# Stepwise substitutions in a nanobody against a Sphingopyxis Hpt domain-containing protein

The target is an Hpt domain-containing protein from Sphingopyxis.

Target sequence: MSRDLRVAFIESARELADLMRRARCDANWLVAAERLKSLSATFGIIPLIQLAEEAMSGVPGDPVVLREINALVESID

Starting nanobody, numbered sequentially and not by an antibody scheme: DVQLQASGGGSVQAGGSLRLSCVASQNLLKILSPGWYRQVPGSQRERVALIVNGQIDYAGSVEGRFTISRDNAKNSIYLQMNNLKPEDSAVYYCRAIYYGPYWGQGTQVTVSS

Here is the predicted structure of the unmutated complex.
């Protein structure tokens, strides 16, 4: 992945994780998690696809999966 | 590839203790989210204990009874399970988040009343 594509991915992933953090209802959590899954699939980031899927199937607003997502996104930078 | 092997399961009476071990083939304990999950047949795998950036999270049902730890020199994570209850009976799996397969074979824990 080129440096420019990596920067764009990281910025987009951070925005989606922030939308999940700020979600005020289950539907907003699920939409943001689904978008994170799609973004991750586009860039081939398999562990982030898995975490997004866990967020979609688990308890909306789960702070543990959100902490895992943030840690993974920052490890890519 | 990362390979994870869990061990230490067995049968114990309620109130007893067990210690699970999980050995990683690489130094994955410096990567992401080493932890333990458990599964009863017919149910989804549930989170038991995780370490995320040095922060430990426990499921409410096990907090105060279970302790997760790691030994980086042995590439291992452990789950000390005290005051076991019949509802703790499950197959226990270790996990890490990184590239490749990150689920090990489970180890059965059976707690009799």
């Amino acid at each position: 992945m080129s440096r420019d594509l990596r920067v764009a991915f990281i910025e987009s992933a951070r925005e989606l994780a922030d939308l999940m953090r700020r979600a005020r209802c289950d539907a907003n959590w699920l939409v943001a998690a689904e978008r994170l899954k799609s973004l991750s699939a586009t860039f081939g980031i398999i562990p982030l696809i898995q975490l997004a899927e866990e967020a979609m199937s688990g308890v909306p607003g789960d702070p543990v999966v959100l902490r895992e997502i943030n840690a993974l996104v920052e490890s890519i930078d | 590839d990362v390979q994870l092997q869990a061990s230490g399961g067995g049968s114990v009476q309620a109130g007893g203790s067990l210690r699970l071990s999980c050995v990683a083939s690489q130094n994955l304990l410096k990567i992401l989210s080493p932890g333990w999950y458990r599964q009863v047949p017919g149910s989804q795998r549930e989170r038991v204990a995780l370490i995320v950036n040095g922060q430990i999270d426990y499921a409410g049902s096990v907090e105060g009874r279970f302790t997760i730890s790691r030994d980086n020199a042995k590439n291992s994570i452990y789950l000390q399970m005290n005051n076991l209850k019949p509802e703790d009976s499950a197959v226990y799996y270790c996990r890490a988040i990184y590239y490749g397969p990150y689920w090990g074979q489970g180890t059965q824990v059976t707690v009799s009343s």

All structures and changes in binding described here come from computation, and none has been measured.

## Step 1: V52I

Replacing V52 in the nanobody's CDR2 with isoleucine leaves predicted binding about the same. Valine rests against R67 and E68 of the target, and isoleucine, one carbon larger, meets the same pair, while the binder's Q55 stops packing against R67. The extra carbon finds no new partner, and the starting sequence remains the working design.

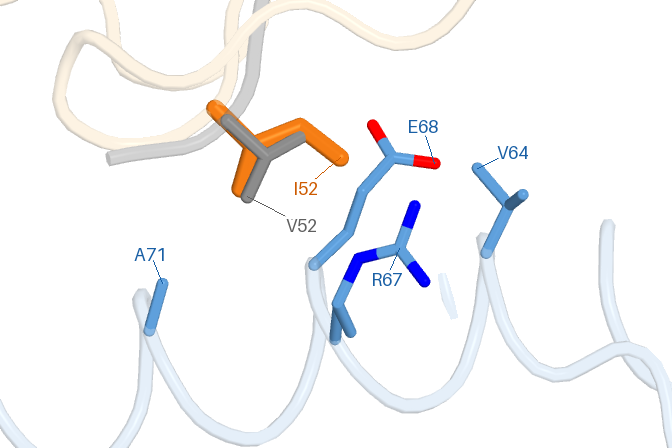
V52I, with the old side chain in gray, the new one in orange, and target residues V64, R67, E68 and A71 in blue. Here and below, any dashes link polar atoms that lie close in one sampled model; the discussion ignores those that don't recur across predictions.

## Step 2: S33D

With aspartate in place of S33 in CDR1, predicted binding is weaker. The serine sits against the target's E68 and forms a hydrogen bond with it. The variant cannot be placed reliably on the target, so its contacts are unknown, but trading a hydroxyl donor for a negative charge beside a glutamate is likely to be unfavorable. Serine stays.

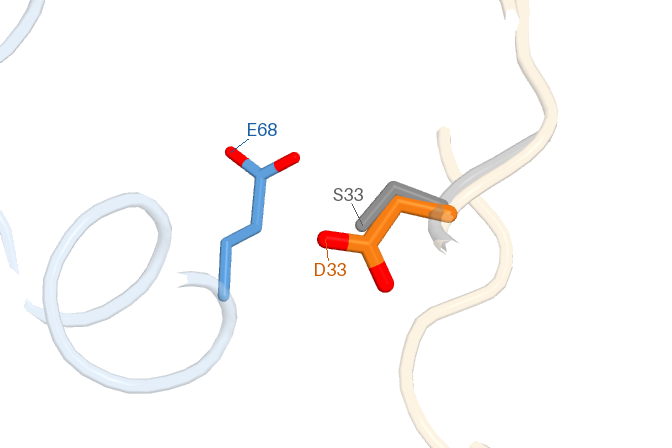
S33D laid onto the earlier design's pose, beside the target's E68.

## Step 3: L50H

Histidine at CDR2 position 50 weakens predicted binding. The original leucine only grazes V64 and E68 of the target, and the model gives no dependable arrangement for the variant. A polar, rigid ring may be a poor substitute for an aliphatic side chain next to V64. The working design keeps L50.

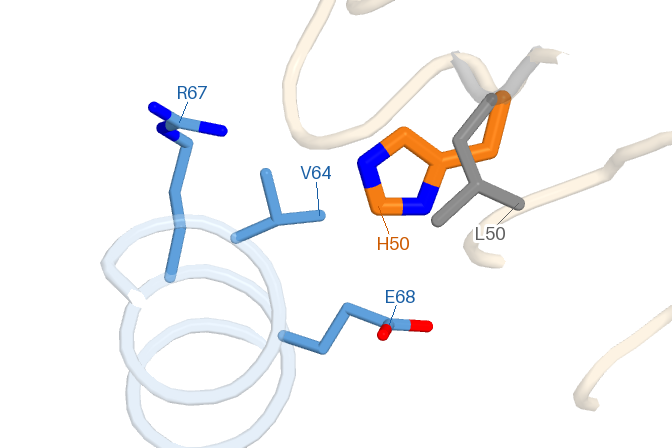
L50H superimposed on the earlier design's pose, with target residues V64, R67 and E68.

## Step 4: L50Y

Tyrosine goes into the same CDR2 position, and predicted binding is weaker than with leucine. A larger side chain could in principle build on leucine's light contact with the target's V64 and E68, but no trustworthy pose emerges to show that. As with histidine, either ring shape or polarity could be responsible. The substitution is dropped.

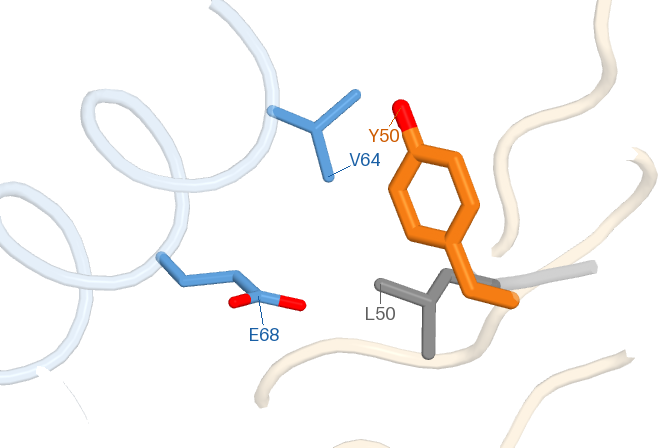
L50Y near V64 and E68 of the target.

## Step 5: L50F

L50F also gives weaker predicted binding, so leucine is retained. Again the variant's placement is uncertain. Phenylalanine has no polar group, which means polarity alone cannot account for all three results. What the replacements share is a flat, rigid ring, and I infer that the space near the target's V64 and E68, or the nanobody's own packing there, suits leucine's shape better.

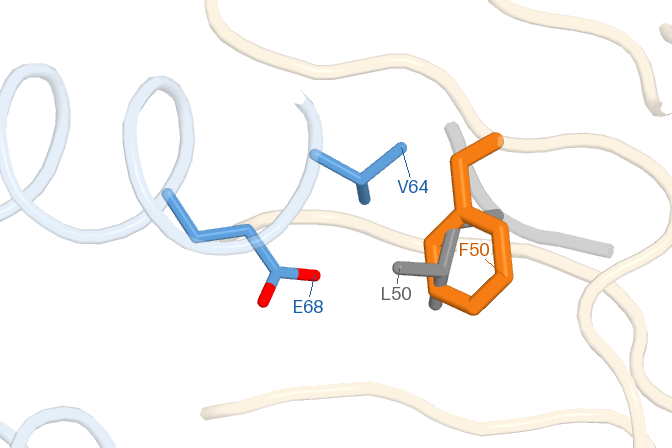
L50F with target residues V64 and E68.

## Step 6: R95K

Changing R95 in CDR3 to lysine makes predicted binding weaker. Arginine forms salt bridges with both E54 and E68 of the target, linking glutamates that lie well apart in sequence. The lysine complex is too uncertain to interpret. Since the charge is conserved, geometry probably matters: a broad guanidinium group can span carboxylates more readily than a single amine can. R95 stays.

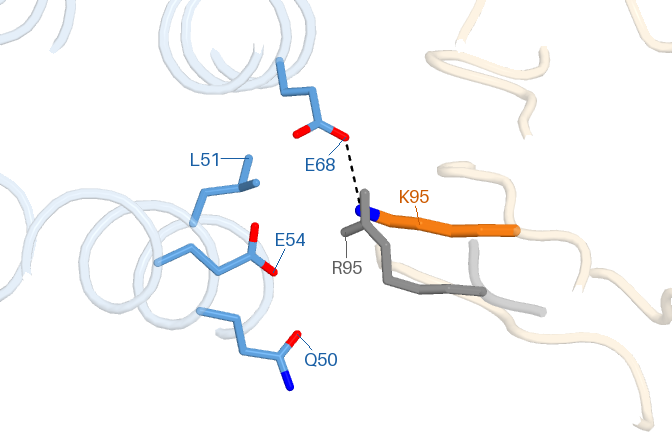
R95K among the target's Q50, L51, E54 and E68.

## Step 7: I97V

Predicted binding weakens when I97 in CDR3 is shortened to valine. Isoleucine makes a hydrophobic contact with the target's L51, whereas the variant has no well-defined position on the target. Losing a carbon may leave the side chain too short to sit snugly against that leucine. The working design is unchanged.

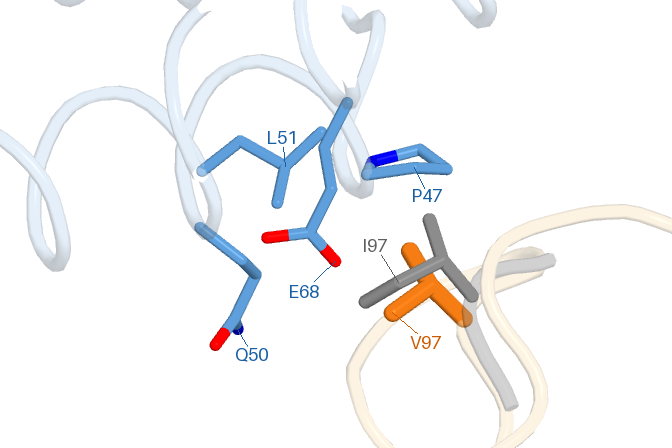
I97V alongside target residues P47, Q50, L51 and E68.

## Step 8: Y102K

Lysine in place of Y102, at the end of CDR3, leads to weaker predicted binding. The tyrosine lies against the target's Q50, and where the lysine would go cannot be said with confidence. An aromatic ring offers glutamine a broad surface that a thin, charged chain presumably cannot supply, though the ring might also support the loop itself. Tyrosine is kept.

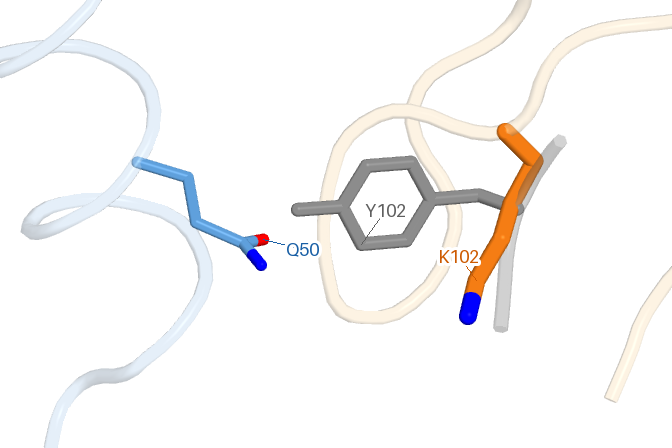
Y102K next to the target's Q50.

## Step 9: Y99N

Substituting asparagine for Y99 in CDR3 makes predicted binding stronger. Tyrosine only brushes the target's P47, and asparagine is similarly peripheral, just reaching I46 and P47. The clearer difference is nearby, where the binder's I97 now packs against P47. Removing the bulky ring may let the loop settle differently against this helix. Y99N enters the working design.

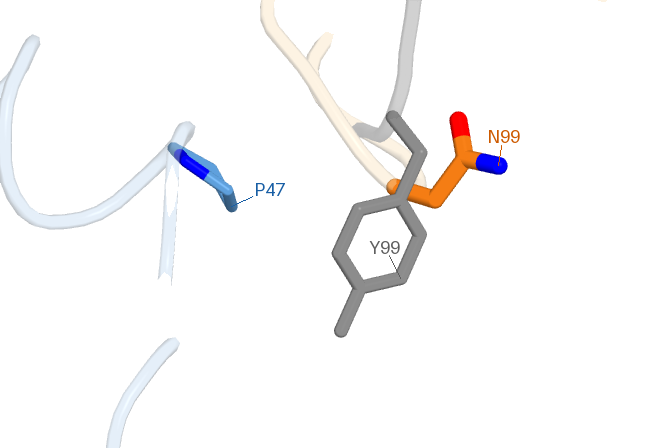
Y99N beside P47 of the target.

## Step 10: P101I

With isoleucine replacing P101 in CDR3, predicted binding is much stronger. Proline simply rests on the target's Q50. Isoleucine keeps that contact, extends to L51 and forms a backbone hydrogen bond with Q50, although the binder's I97 gives up its contact with P47.

Proline has no amide hydrogen and restricts the main chain, so replacing it changes the backbone as well as the side chain. The hydrogen bond and the added hydrophobic packing probably both help, but this step cannot separate them. The working design now carries Y99N and P101I.

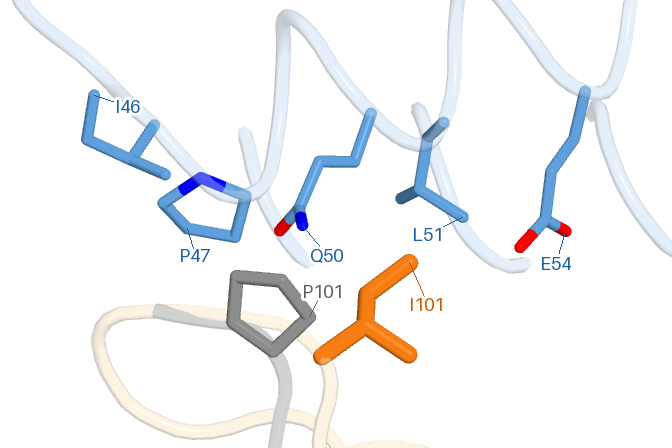
P101I with the target's I46, P47, Q50, L51 and E54.

## Step 11: S33I

Isoleucine at position 33 in CDR1 makes predicted binding much weaker. It still touches the target's E68, but serine's hydrogen bond is gone, and a new contact between the binder's L32 and the target's S75 does not compensate. The likely cost is a carboxylate that has lost a polar partner and gained a greasy neighbor. S33 is retained.

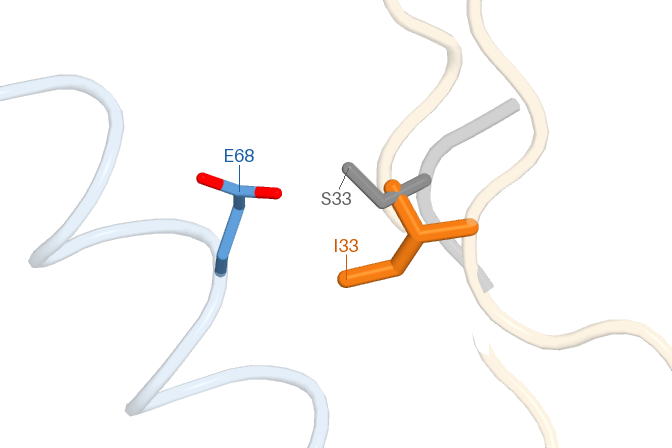
S33I next to target residue E68.

## Step 12: G100A

G100A adds a methyl group in CDR3 and strengthens predicted binding. The contacts do not explain why, since glycine and alanine both merely skim I46, P47 and Q50 of the target. One possibility is that alanine, with less backbone freedom, favors the loop's bound shape. G100A joins Y99N and P101I in the working design.

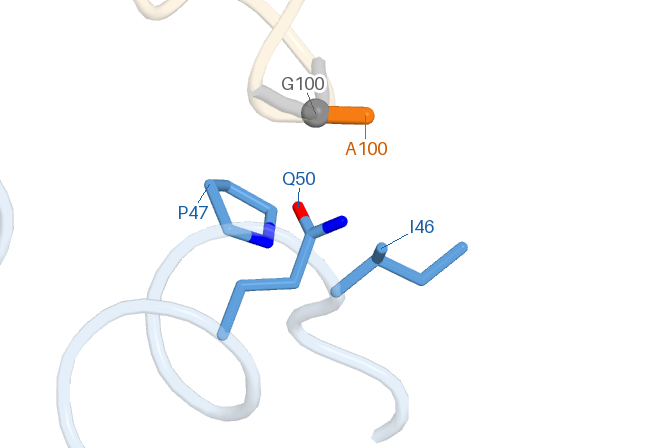
G100A near the target's I46, P47 and Q50.

## Step 13: N53R

Predicted binding hardly changes when N53 in CDR2 becomes arginine. Asparagine scarcely reaches the target's A71, while arginine packs against it and forms a salt bridge with E74. Meanwhile the binder's L50, which by now packs against the target's V64 in the working design, loses that contact. Gain and loss may cancel, or a salt bridge at the rim may be worth little in competition with water. N53R is not carried forward.

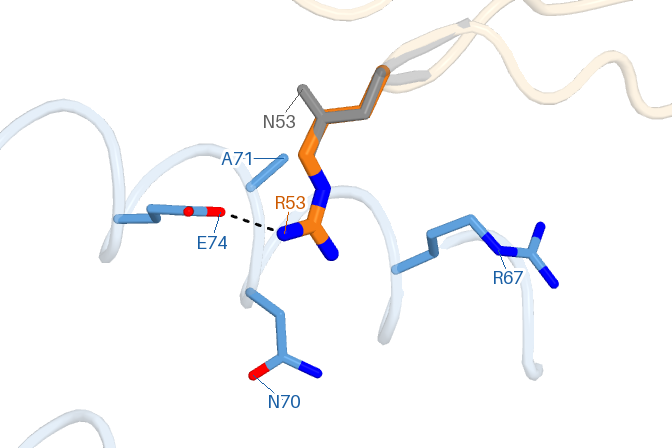
N53R with target residues R67, N70, A71 and E74.

## Step 14: V52I

V52I in CDR2, this time combined with the three CDR3 substitutions, again leaves predicted binding essentially level. Both side chains lie against the target's R67 and E68, and in the variant the binder's L50 no longer packs against V64. In both backgrounds the larger residue is tolerated but adds no partner, so valine stays.

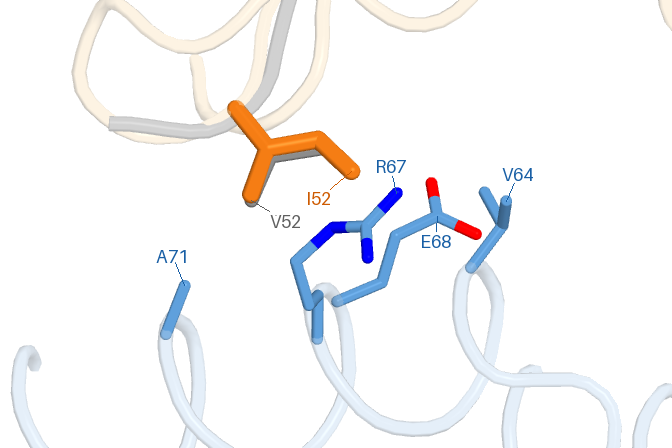
V52I among V64, R67, E68 and A71 of the target.

## Step 15: R95F

Putting phenylalanine at position 95 in CDR3 results in far weaker predicted binding. No reliable complex is obtained, but an uncharged ring plainly cannot reproduce arginine's salt bridges to the target's E54 and E68. Taken with the lysine result, this suggests that the acidic pair needs both a positive charge and arginine's reach. The working design keeps R95.

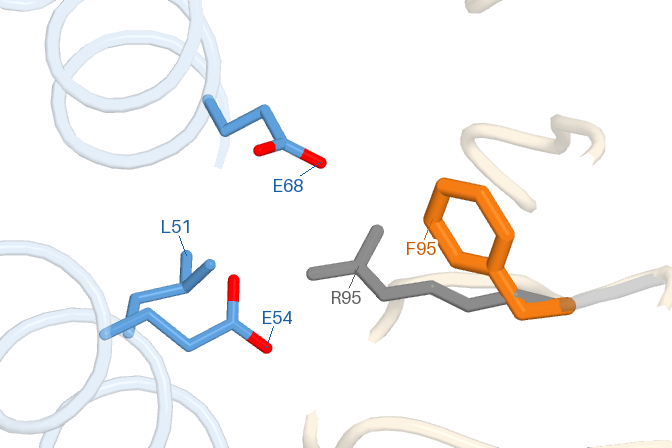
R95F laid onto the earlier design's pose, with the target's L51, E54 and E68.

## Step 16: Q55E

Glutamate in place of Q55 in CDR2 makes no appreciable difference to predicted binding. Glutamine leans on the target's R67, and glutamate turns that contact into a salt bridge. R67 already pairs with the binder's D57, so a second acid may gain too little to outweigh the cost of shedding water. Glutamine remains.

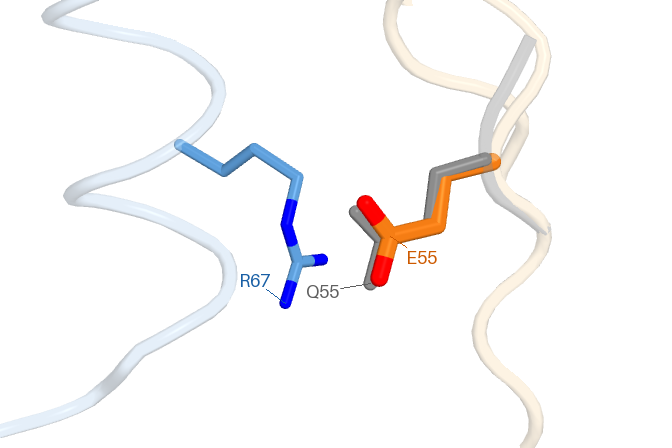
Q55E beside the target's R67.

## Step 17: I101Y

When I101 in CDR3 is replaced by tyrosine, predicted binding is weaker. Tyrosine preserves the backbone hydrogen bond to the target's Q50 and the packing against Q50 and L51, and even adds a hydrogen bond to E54, so the contacts alone do not account for the loss. The ring may fit less comfortably, or its hydroxyl may intrude on a glutamate already engaged by the binder's R95. Isoleucine is kept.

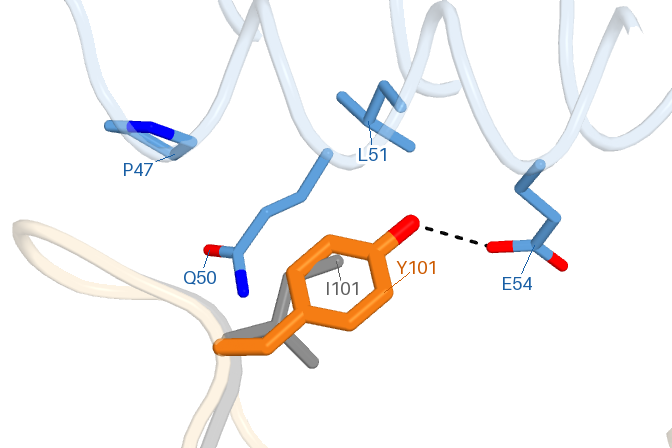
I101Y with target residues P47, Q50, L51 and E54.

## Step 18: S33M

Methionine at CDR1 position 33 weakens predicted binding. It stretches across the target's E68, A71 and L72 but lacks serine's hydrogen bond to E68. Elsewhere the binder's I97 regains contact with the target's P47, while L32 and L50 lose their packing against the target's L72 and V64, respectively. Aspartate, isoleucine and methionine all lack a small hydroxyl-bearing side chain, which is the simplest explanation for all three results. Serine stays.

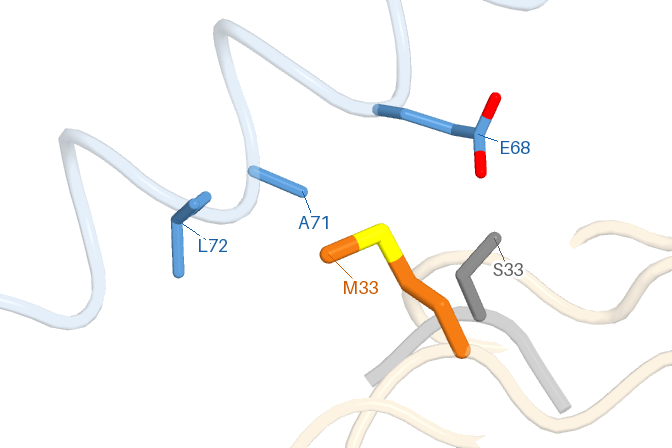
S33M alongside E68, A71 and L72 of the target.

## The design with Y99N, G100A and P101I

The best design of the run carries three adjacent CDR3 substitutions, Y99N, G100A and P101I. Its predicted binding is much stronger than that of the starting nanobody, and its interface is modelled with confidence.

Final sequence: DVQLQASGGGSVQAGGSLRLSCVASQNLLKILSPGWYRQVPGSQRERVALIVNGQIDYAGSVEGRFTISRDNAKNSIYLQMNNLKPEDSAVYYCRAIYNAIYWGQGTQVTVSS

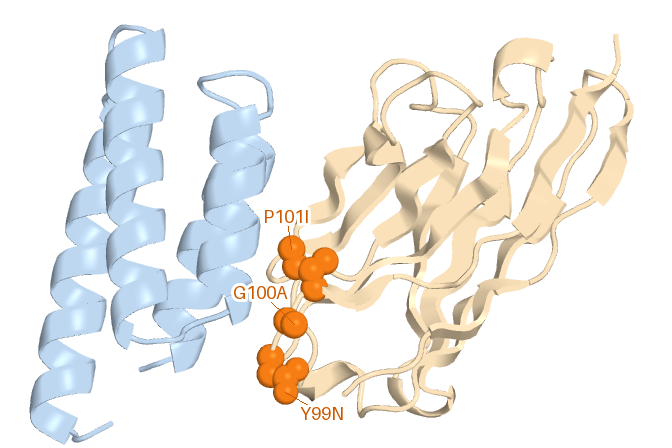
The whole final complex, with the target in pale blue, the binder in pale orange, and the side chains that differ from the start as orange spheres.

## What this target wants from a binder

On this mostly helical site, the predictions favor specific polar partners for the target's E54 and E68. That means arginine at binder position 95, bridging both glutamates, and serine at 33, hydrogen bonding to E68. The largest predicted losses come from hydrophobic replacements at these positions, R95F and S33I, and even lysine does not stand in for the arginine.

Along the target helix bearing Q50 and L51, the predictions favor isoleucine at binder positions 97 and 101 and tyrosine at 102. Position 101 gives the largest gain, with an aliphatic side chain on L51 and a backbone hydrogen bond to Q50. Asparagine at 99 and alanine at 100 also help despite little direct contact, perhaps by shaping the loop.

Around the target's V64 and R67, the models prefer leucine to any ring tried at binder position 50 and accept either valine or isoleucine at 52. The binder's framework R47 pairs with the target's D62, its D57 with R67, and its L32 rests on L72. These three positions were never varied, so their importance is untested.

The predictions argue against shortening the binder's I97, putting lysine at 102, or placing proline or tyrosine at 101. They also give no reason to add contacts for their own sake: new salt bridges from positions 53 and 55 leave predicted binding about where it was, and methionine's wider reach at 33 does not make up for the loss of serine.